# Fitting a minibinder to a Fic-like protein surface

A binder at this site must cover nonpolar side chains on the target's helices while accommodating the charged residues and backbone polar groups around them. The target is a Filamentation induced by cAMP protein Fic-like C-terminal domain-containing protein from Eubacteriales, possibly just one domain of it.

Target sequence: MVAGDQAPPQAPPAAESEEEQQRIRKILEFCITPKSRQEIQAFIEIKDAKHFRLRILNPLIKGGLLKLTIPDKPTSPNQRYFS

Starting 73-residue minibinder: SLARAARRLFRFLYEDLGMGRLVAQAVPNIFANPAGESYGERVFRRLKERYSPRNSRRIRRMYRRIKRARAAQ

Predicted complex (target, then binder):
Amino acid sequence: MVAGDQAPPQAPPAAESEEEQQRIRKILEFCITPKSRQEIQAFIEIKDAKHFRLRILNPLIKGGLLKLTIPDKPTSPNQRYFS
Amino acid sequence: SLARAARRLFRFLYEDLGMGRLVAQAVPNIFANPAGESYGERVFRRLKERYSPRNSRRIRRMYRRIKRARAAQ
């Protein structure tokens, strides 16, 4: 991937929004192969595990952009996530 | 314009489909990014699995509008 660091919306909140959207793209690209919760969290360097889970990971799952490798056991310690 | 096309898709995802704000913002930006075009198709495939055929066709149509607007710049 050559650098695609530009987003079309350019409003003032967009600077934070653009960084968030780049983070989302990186997560989804990283998860093309299945990754554990800890691997994803470490990849994007988010220290707060609760914030990562509630504000980033769960929305991606609920939105359908990440799938679970063990959907029947959502809390499995062996769970991995893929786009 | 590209911004207008992306905004229309955001509103559909967020207001009409009830998608969470983070994801509803992410999808148009992914679709607008030419460096991630194969990736946009992967994202669309995931949405197609989650939504009705009618809604999926609307998302595809808006995706095409974004690509056309991107190419026109």

All structures and binding effects here are computed estimates that await experimental testing. Each mutant is made from, and compared with, the best design so far, called the incumbent. Residues belong to the binder unless marked as the target's.

## Helices 2 and 3 against the target's leucines

The V23A/G36F mutant is assessed first, and its predicted binding is far weaker than the starting design's. V23 in helix 2 rests against target L60 and L65, while loop residue G36 has no stable partner. The mutant cannot be placed reliably. Alanine may cover too little, or phenylalanine may strain the loop.

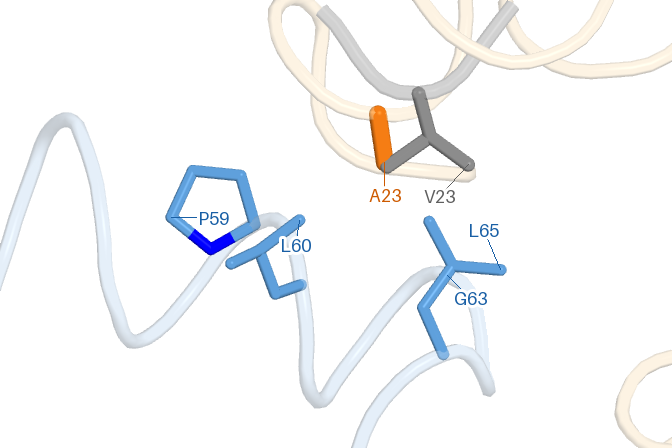
V23A near target L60 and L65, with the old side chain gray, the new one orange and target residues blue. Dashes in these pictures mark polar contacts in a single prediction; the description keeps to bonds found in a majority of the models.

Consider N29S/Y39F, which is predicted to hurt binding badly. N29 in helix 2 meets target Q21, and Y39 in helix 3 lies across target L28, E29 and I32. No dependable binding mode remains, so the loss of the amide cannot be separated from that of the tyrosine hydroxyl.

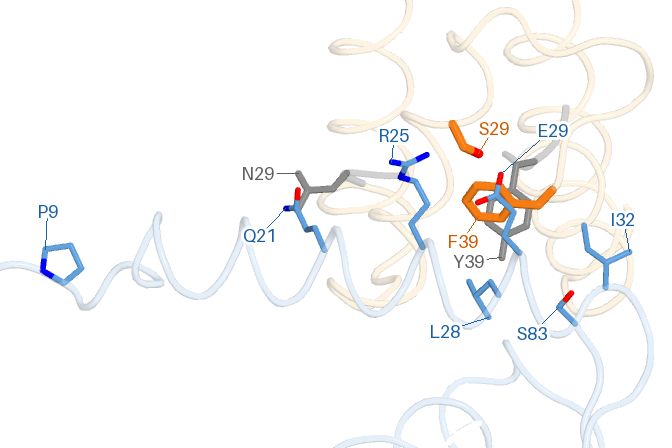
N29S/Y39F with target Q21, L28, E29 and I32.

Modeled next is Y39V/L47N, and it appears to impair binding. The replacements shrink the side chain over target L28 and make polar the helix 3 residue that touches target L65. Either could weaken nonpolar packing, though the new arrangement is uncertain.

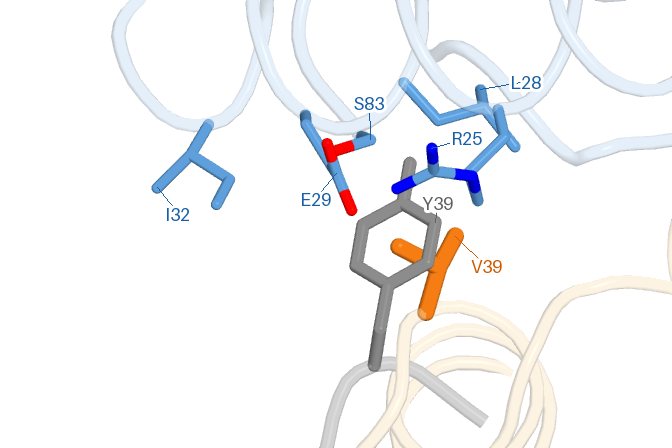
Y39V near target L28, E29 and I32.

## Helix 3 along the target's loops

The R42E mutant is predicted to bind less avidly than the incumbent. R42 leans on target I32 and S83 and hydrogen bonds to the latter's backbone. Glutamate is shorter and cannot donate that bond, which may be why no clear complex emerges.

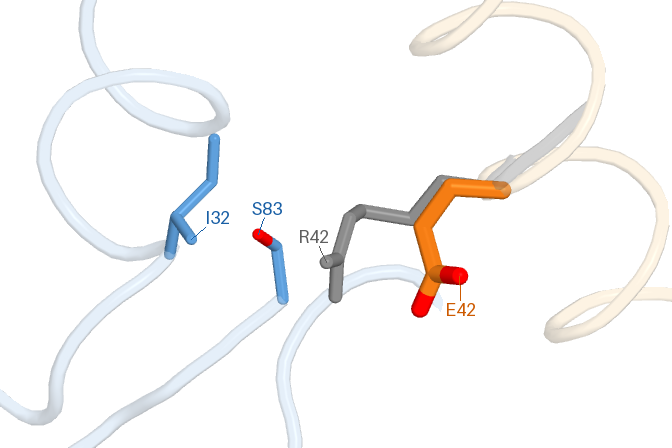
R42E laid onto the earlier pose, beside target I32 and S83.

For R46N/R50H, computed binding is far stronger than the incumbent's. R46 touches target K67 and bonds to the backbone of target S83, whereas N46 hydrogen bonds to the lysine itself. H50 moves a backbone hydrogen bond from target I61 to K62 while staying against target G64. Y51 gains a bond to the backbone of target G63, and Y39 leaves target I32. Shorter side chains may let the helix settle closer, with less positive charge near the target's lysines. Both replacements are carried forward.

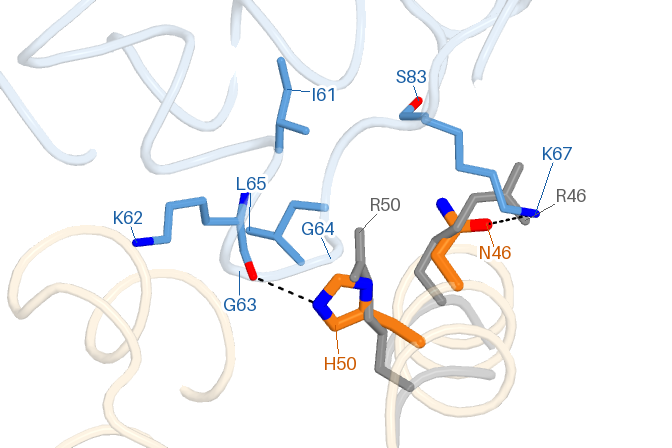
R46N/R50H with target I61 through L65, K67 and S83.

## The loop before helix 2

Now take G20D, which is predicted to help binding. Glycine has no lasting contact here, but aspartate rests on target P59. Elsewhere, Q25 reaches target Q21 and N33 reaches target R25. No salt bridge appears, so added contact or a steadier loop may be responsible. D20 joins the incumbent.

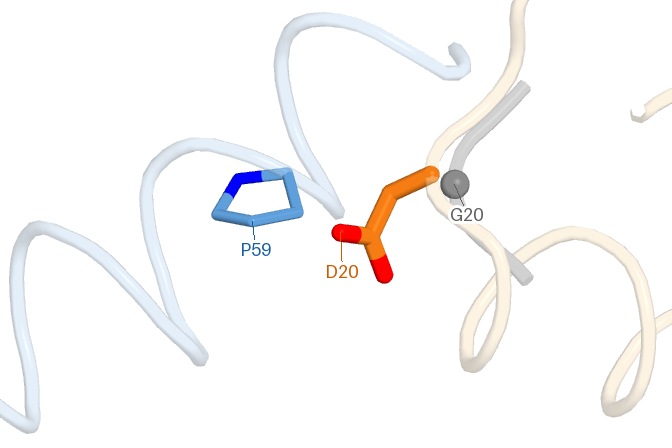
G20D beside target P59.

When M19N is modeled, it appears to impair binding severely. M19 lies against target G63, and the mutant has no trustworthy placement. Flexible, nonpolar methionine probably covers this glycine better than a short amide can.

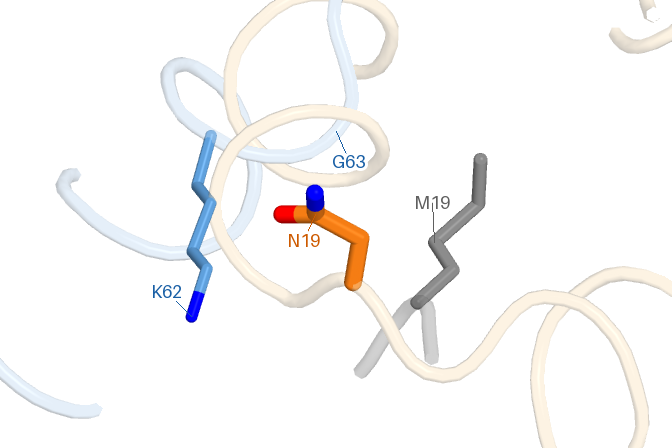
M19N laid onto the earlier pose, near target K62 and G63.

## The rim of the interface

Q25R/H50L is expected to bind less tightly than the incumbent. R25 keeps the glutamine's contact with target Q21, while L50 touches target K62 without histidine's backbone hydrogen bond. The binder shifts, pairing R21 with target E20 but pulling N29 and I30 off target R25. The missing histidine bond is one plausible cause among several.

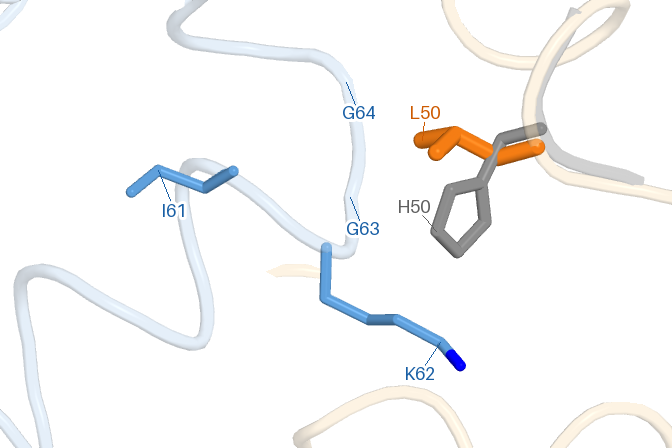
H50L near target K62 and G64, with the old binder laid onto the new pose.

With N55A, predicted binding is on par with the incumbent's. Neither side chain at this helix 4 position steadily engages the target. The pose moves, bringing Y39 onto target L28 and I32 and taking N29 and N33 off target R25, perhaps an even trade. N55 stays.

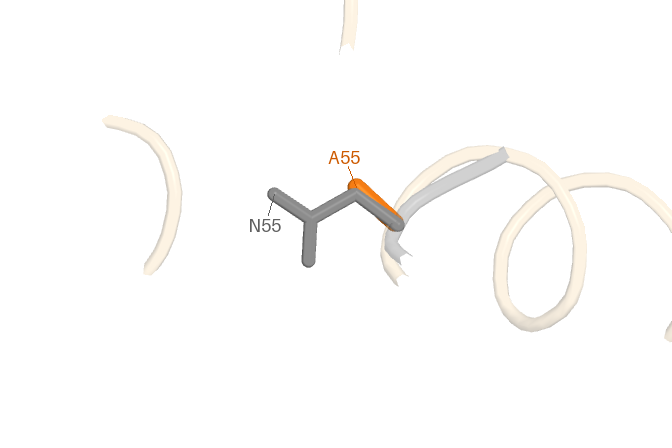
N55A with the old binder laid onto the new pose and no target residue close enough to draw.

## Helix 3 and the binder's loops

Return to R42E, now on the current incumbent, where it is again predicted to hurt binding. Glutamate gives up arginine's contacts with target I32 and S83 and finds no substitute, while N29, I30 and N33 lose target R25. This suggests that the position needs reach and a hydrogen bond donor.

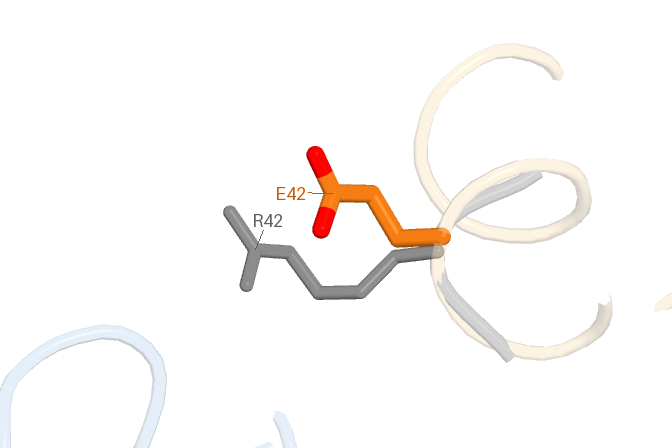
R42E with the old binder laid onto the new pose and no target residue within drawing range.

L47N is modeled alone here, and it appears to damage binding greatly. L47 only grazes target G63, G64 and L65, yet the mutant has no well-defined docking. Even a lightly touching leucine may fill a sheltered space where an amide would lack partners.

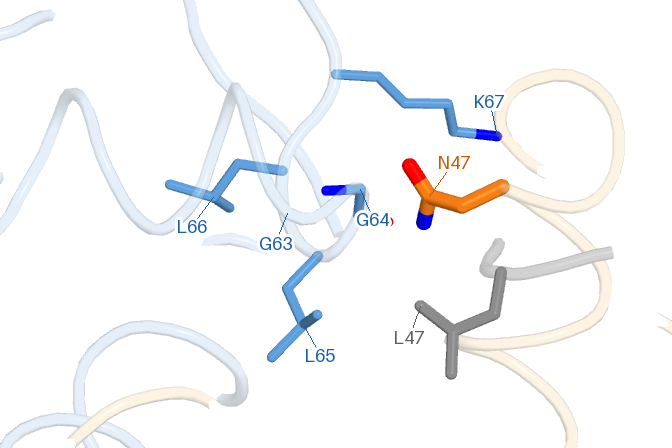
L47N laid onto the earlier pose, near target G63, G64 and L65.

The N33W/Y51H mutant is predicted to bind far less avidly. W33 still lies on target R25, as asparagine does, but H51 merely brushes target G63 and loses tyrosine's backbone hydrogen bond. Q25, N29 and I30 also lose contacts. Histidine may be too short, or tryptophan may disturb its own loop.

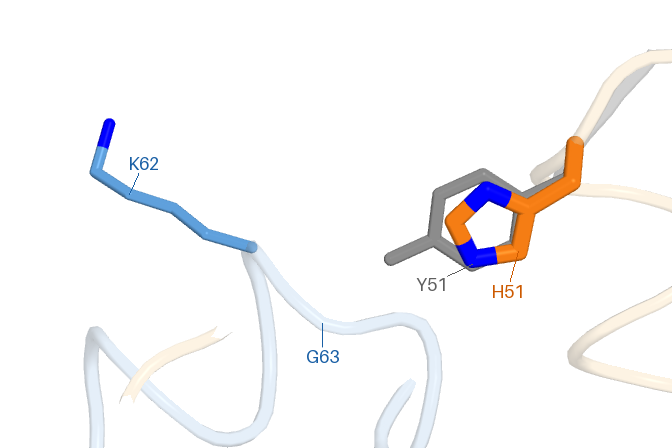
Y51H beside target K62 and G63.

Assessed next is D20L/V43I, whose computed binding is far weaker than the incumbent's. D20 contacts target P59, and V43 in helix 3 just reaches target L28. The mutant's position is too uncertain for contacts to explain the loss, although leucine may suit the loop poorly.

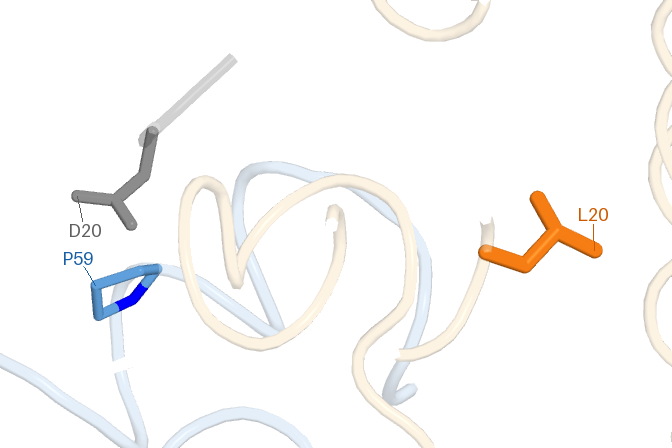
D20L laid onto the earlier pose, beside target P59.

Turn to E49W, which hurts predicted binding. E49 forms a salt bridge with target K67, whereas tryptophan only skims the lysine. Bulk seems a poor substitute for a polar partner to that charge.

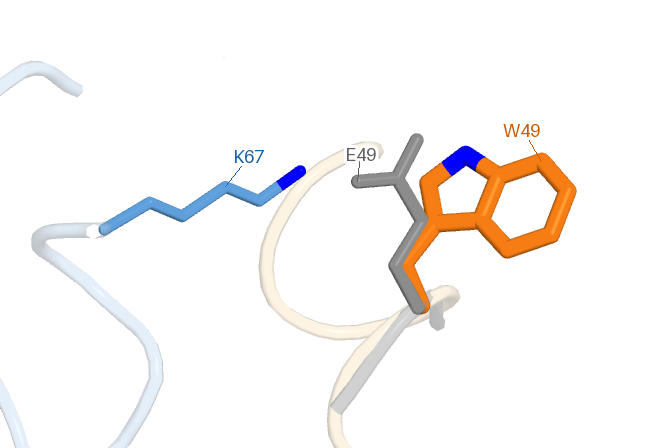
E49W beside target K67.

In the model, R42Q/L47H appears to weaken binding sharply. Q42 keeps the backbone bond to target S83 but loses target I32. H47 goes beyond leucine's light touch, bonding to the backbone of target G63 and pressing on target L65. Meanwhile, L22 and A26 lose their backbone hydrogen bonds with target Q21, so the local gains may come at the cost of seating helix 2.

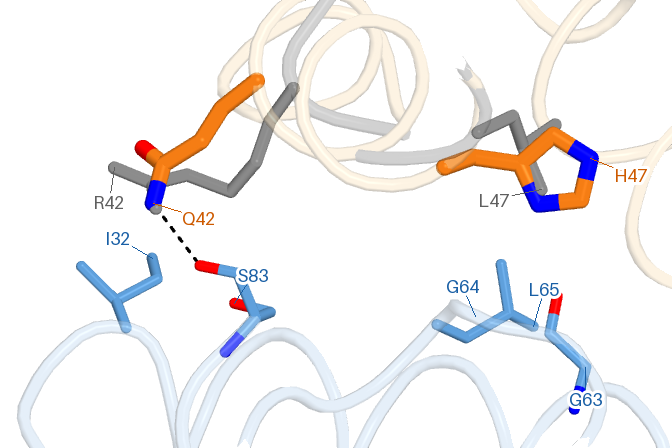
R42Q/L47H with target I32, G63, L65 and S83.

V43I/E49D is expected to bind about as well as the incumbent. Isoleucine extends valine's faint contact with target L28 to target L65 and S83, and aspartate preserves the salt bridge with target K67. Contacts with target R25 are lost, but the conservative pair seems tolerated. Neither replacement is kept.

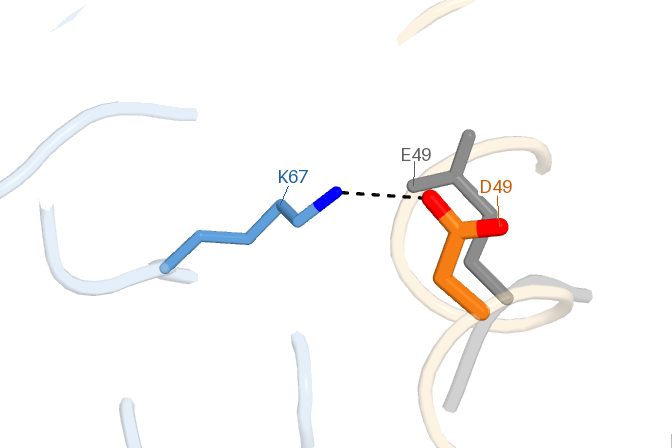
E49D beside target K67.

For L47S, estimated binding is weaker than the incumbent's. Of leucine's light contacts, serine retains only target G64, and the backbone bonds from L22 and A26 to target Q21 disappear again. Together with the asparagine and histidine mutants, this suggests that nonpolar bulk here supports the wider interface.

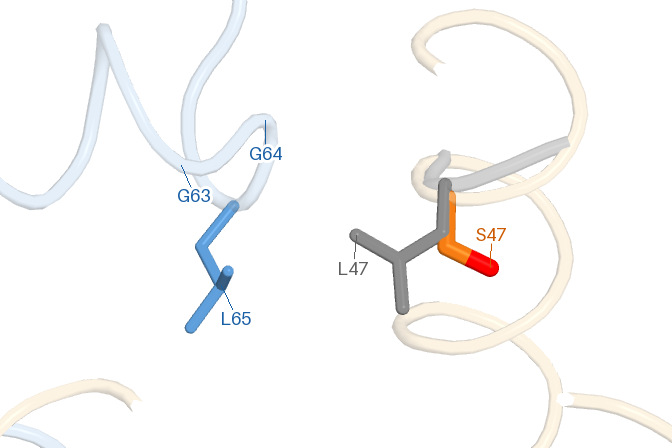
L47S near target G63, G64 and L65.

Consider G36L/Y39L, which is predicted to help binding. L36 gives the loop a contact with target R25 that glycine lacks. L39 trades tyrosine's hydrogen bond to target E29 for packing against target L28. R42 gains a bond to the backbone of target I32, while N29, I30 and N33 release target R25. The leucines may fit this helix's aliphatic surface better, though neither can be credited alone. Both enter the incumbent.

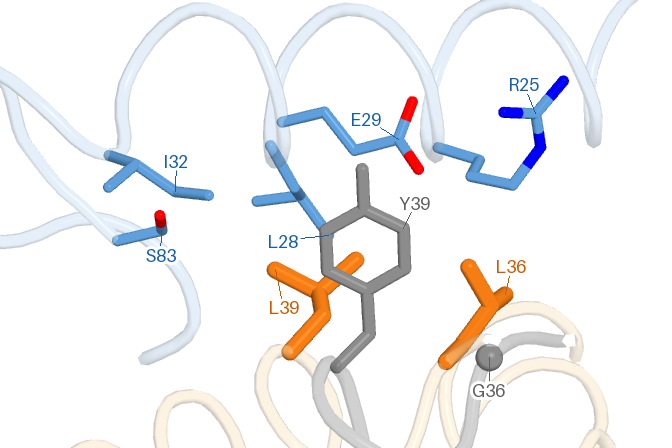
G36L/Y39L with target R25, L28, E29 and I32.

Modeled in this case is E49Q, and it appears to leave binding essentially unaffected. The salt bridge with target K67 becomes a hydrogen bond, and R45 gains a bond to the backbone of target S83. A neutral polar partner may be enough for the lysine. E49 stays.

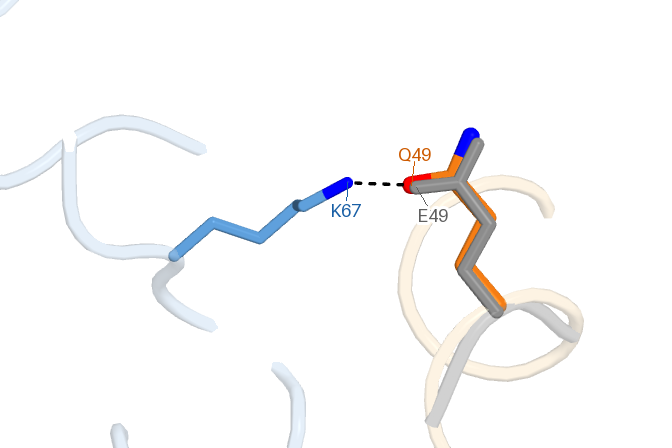
E49Q beside target K67.

## The whole interface

The best design carries G20D/G36L/Y39L/R46N/R50H and is predicted to bind far better than the start.

Final sequence: SLARAARRLFRFLYEDLGMDRLVAQAVPNIFANPALESLGERVFRNLKEHYSPRNSRRIRRMYRRIKRARAAQ

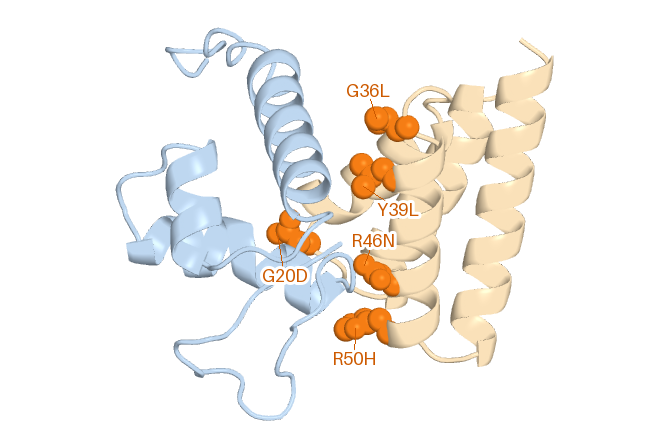
The final complex, with the target pale blue, the binder pale orange and side chains that differ from the start as orange spheres.

The predictions favor aliphatic cover across the middle of the site: V23 on target P59, L60 and L65, V27 on target L65, and L47 by target G64. They also favor the L36 and L39 pair on target R25 and L28. Helix 2 is held by backbone hydrogen bonds linking L22 and A26 to target Q21, while M19 and D20 in the preceding loop meet target G63 and P59.

Around that center, they favor polar side chains of suitable length. R42 reaches the backbone of target I32 and S83, and N46, H50 and Y51 bond to the backbone of target L65, K62 and G63, respectively. Position 49 suits an acid or amide facing target K67.

The predictions argue against polar residues at 47, asparagine at 19, glutamate at 42, tryptophan at 49 and keeping arginines at both 46 and 50. Shrinking V23, replacing Y51 and putting leucine at 20 or 50 also look risky, though each is seen only alongside another replacement.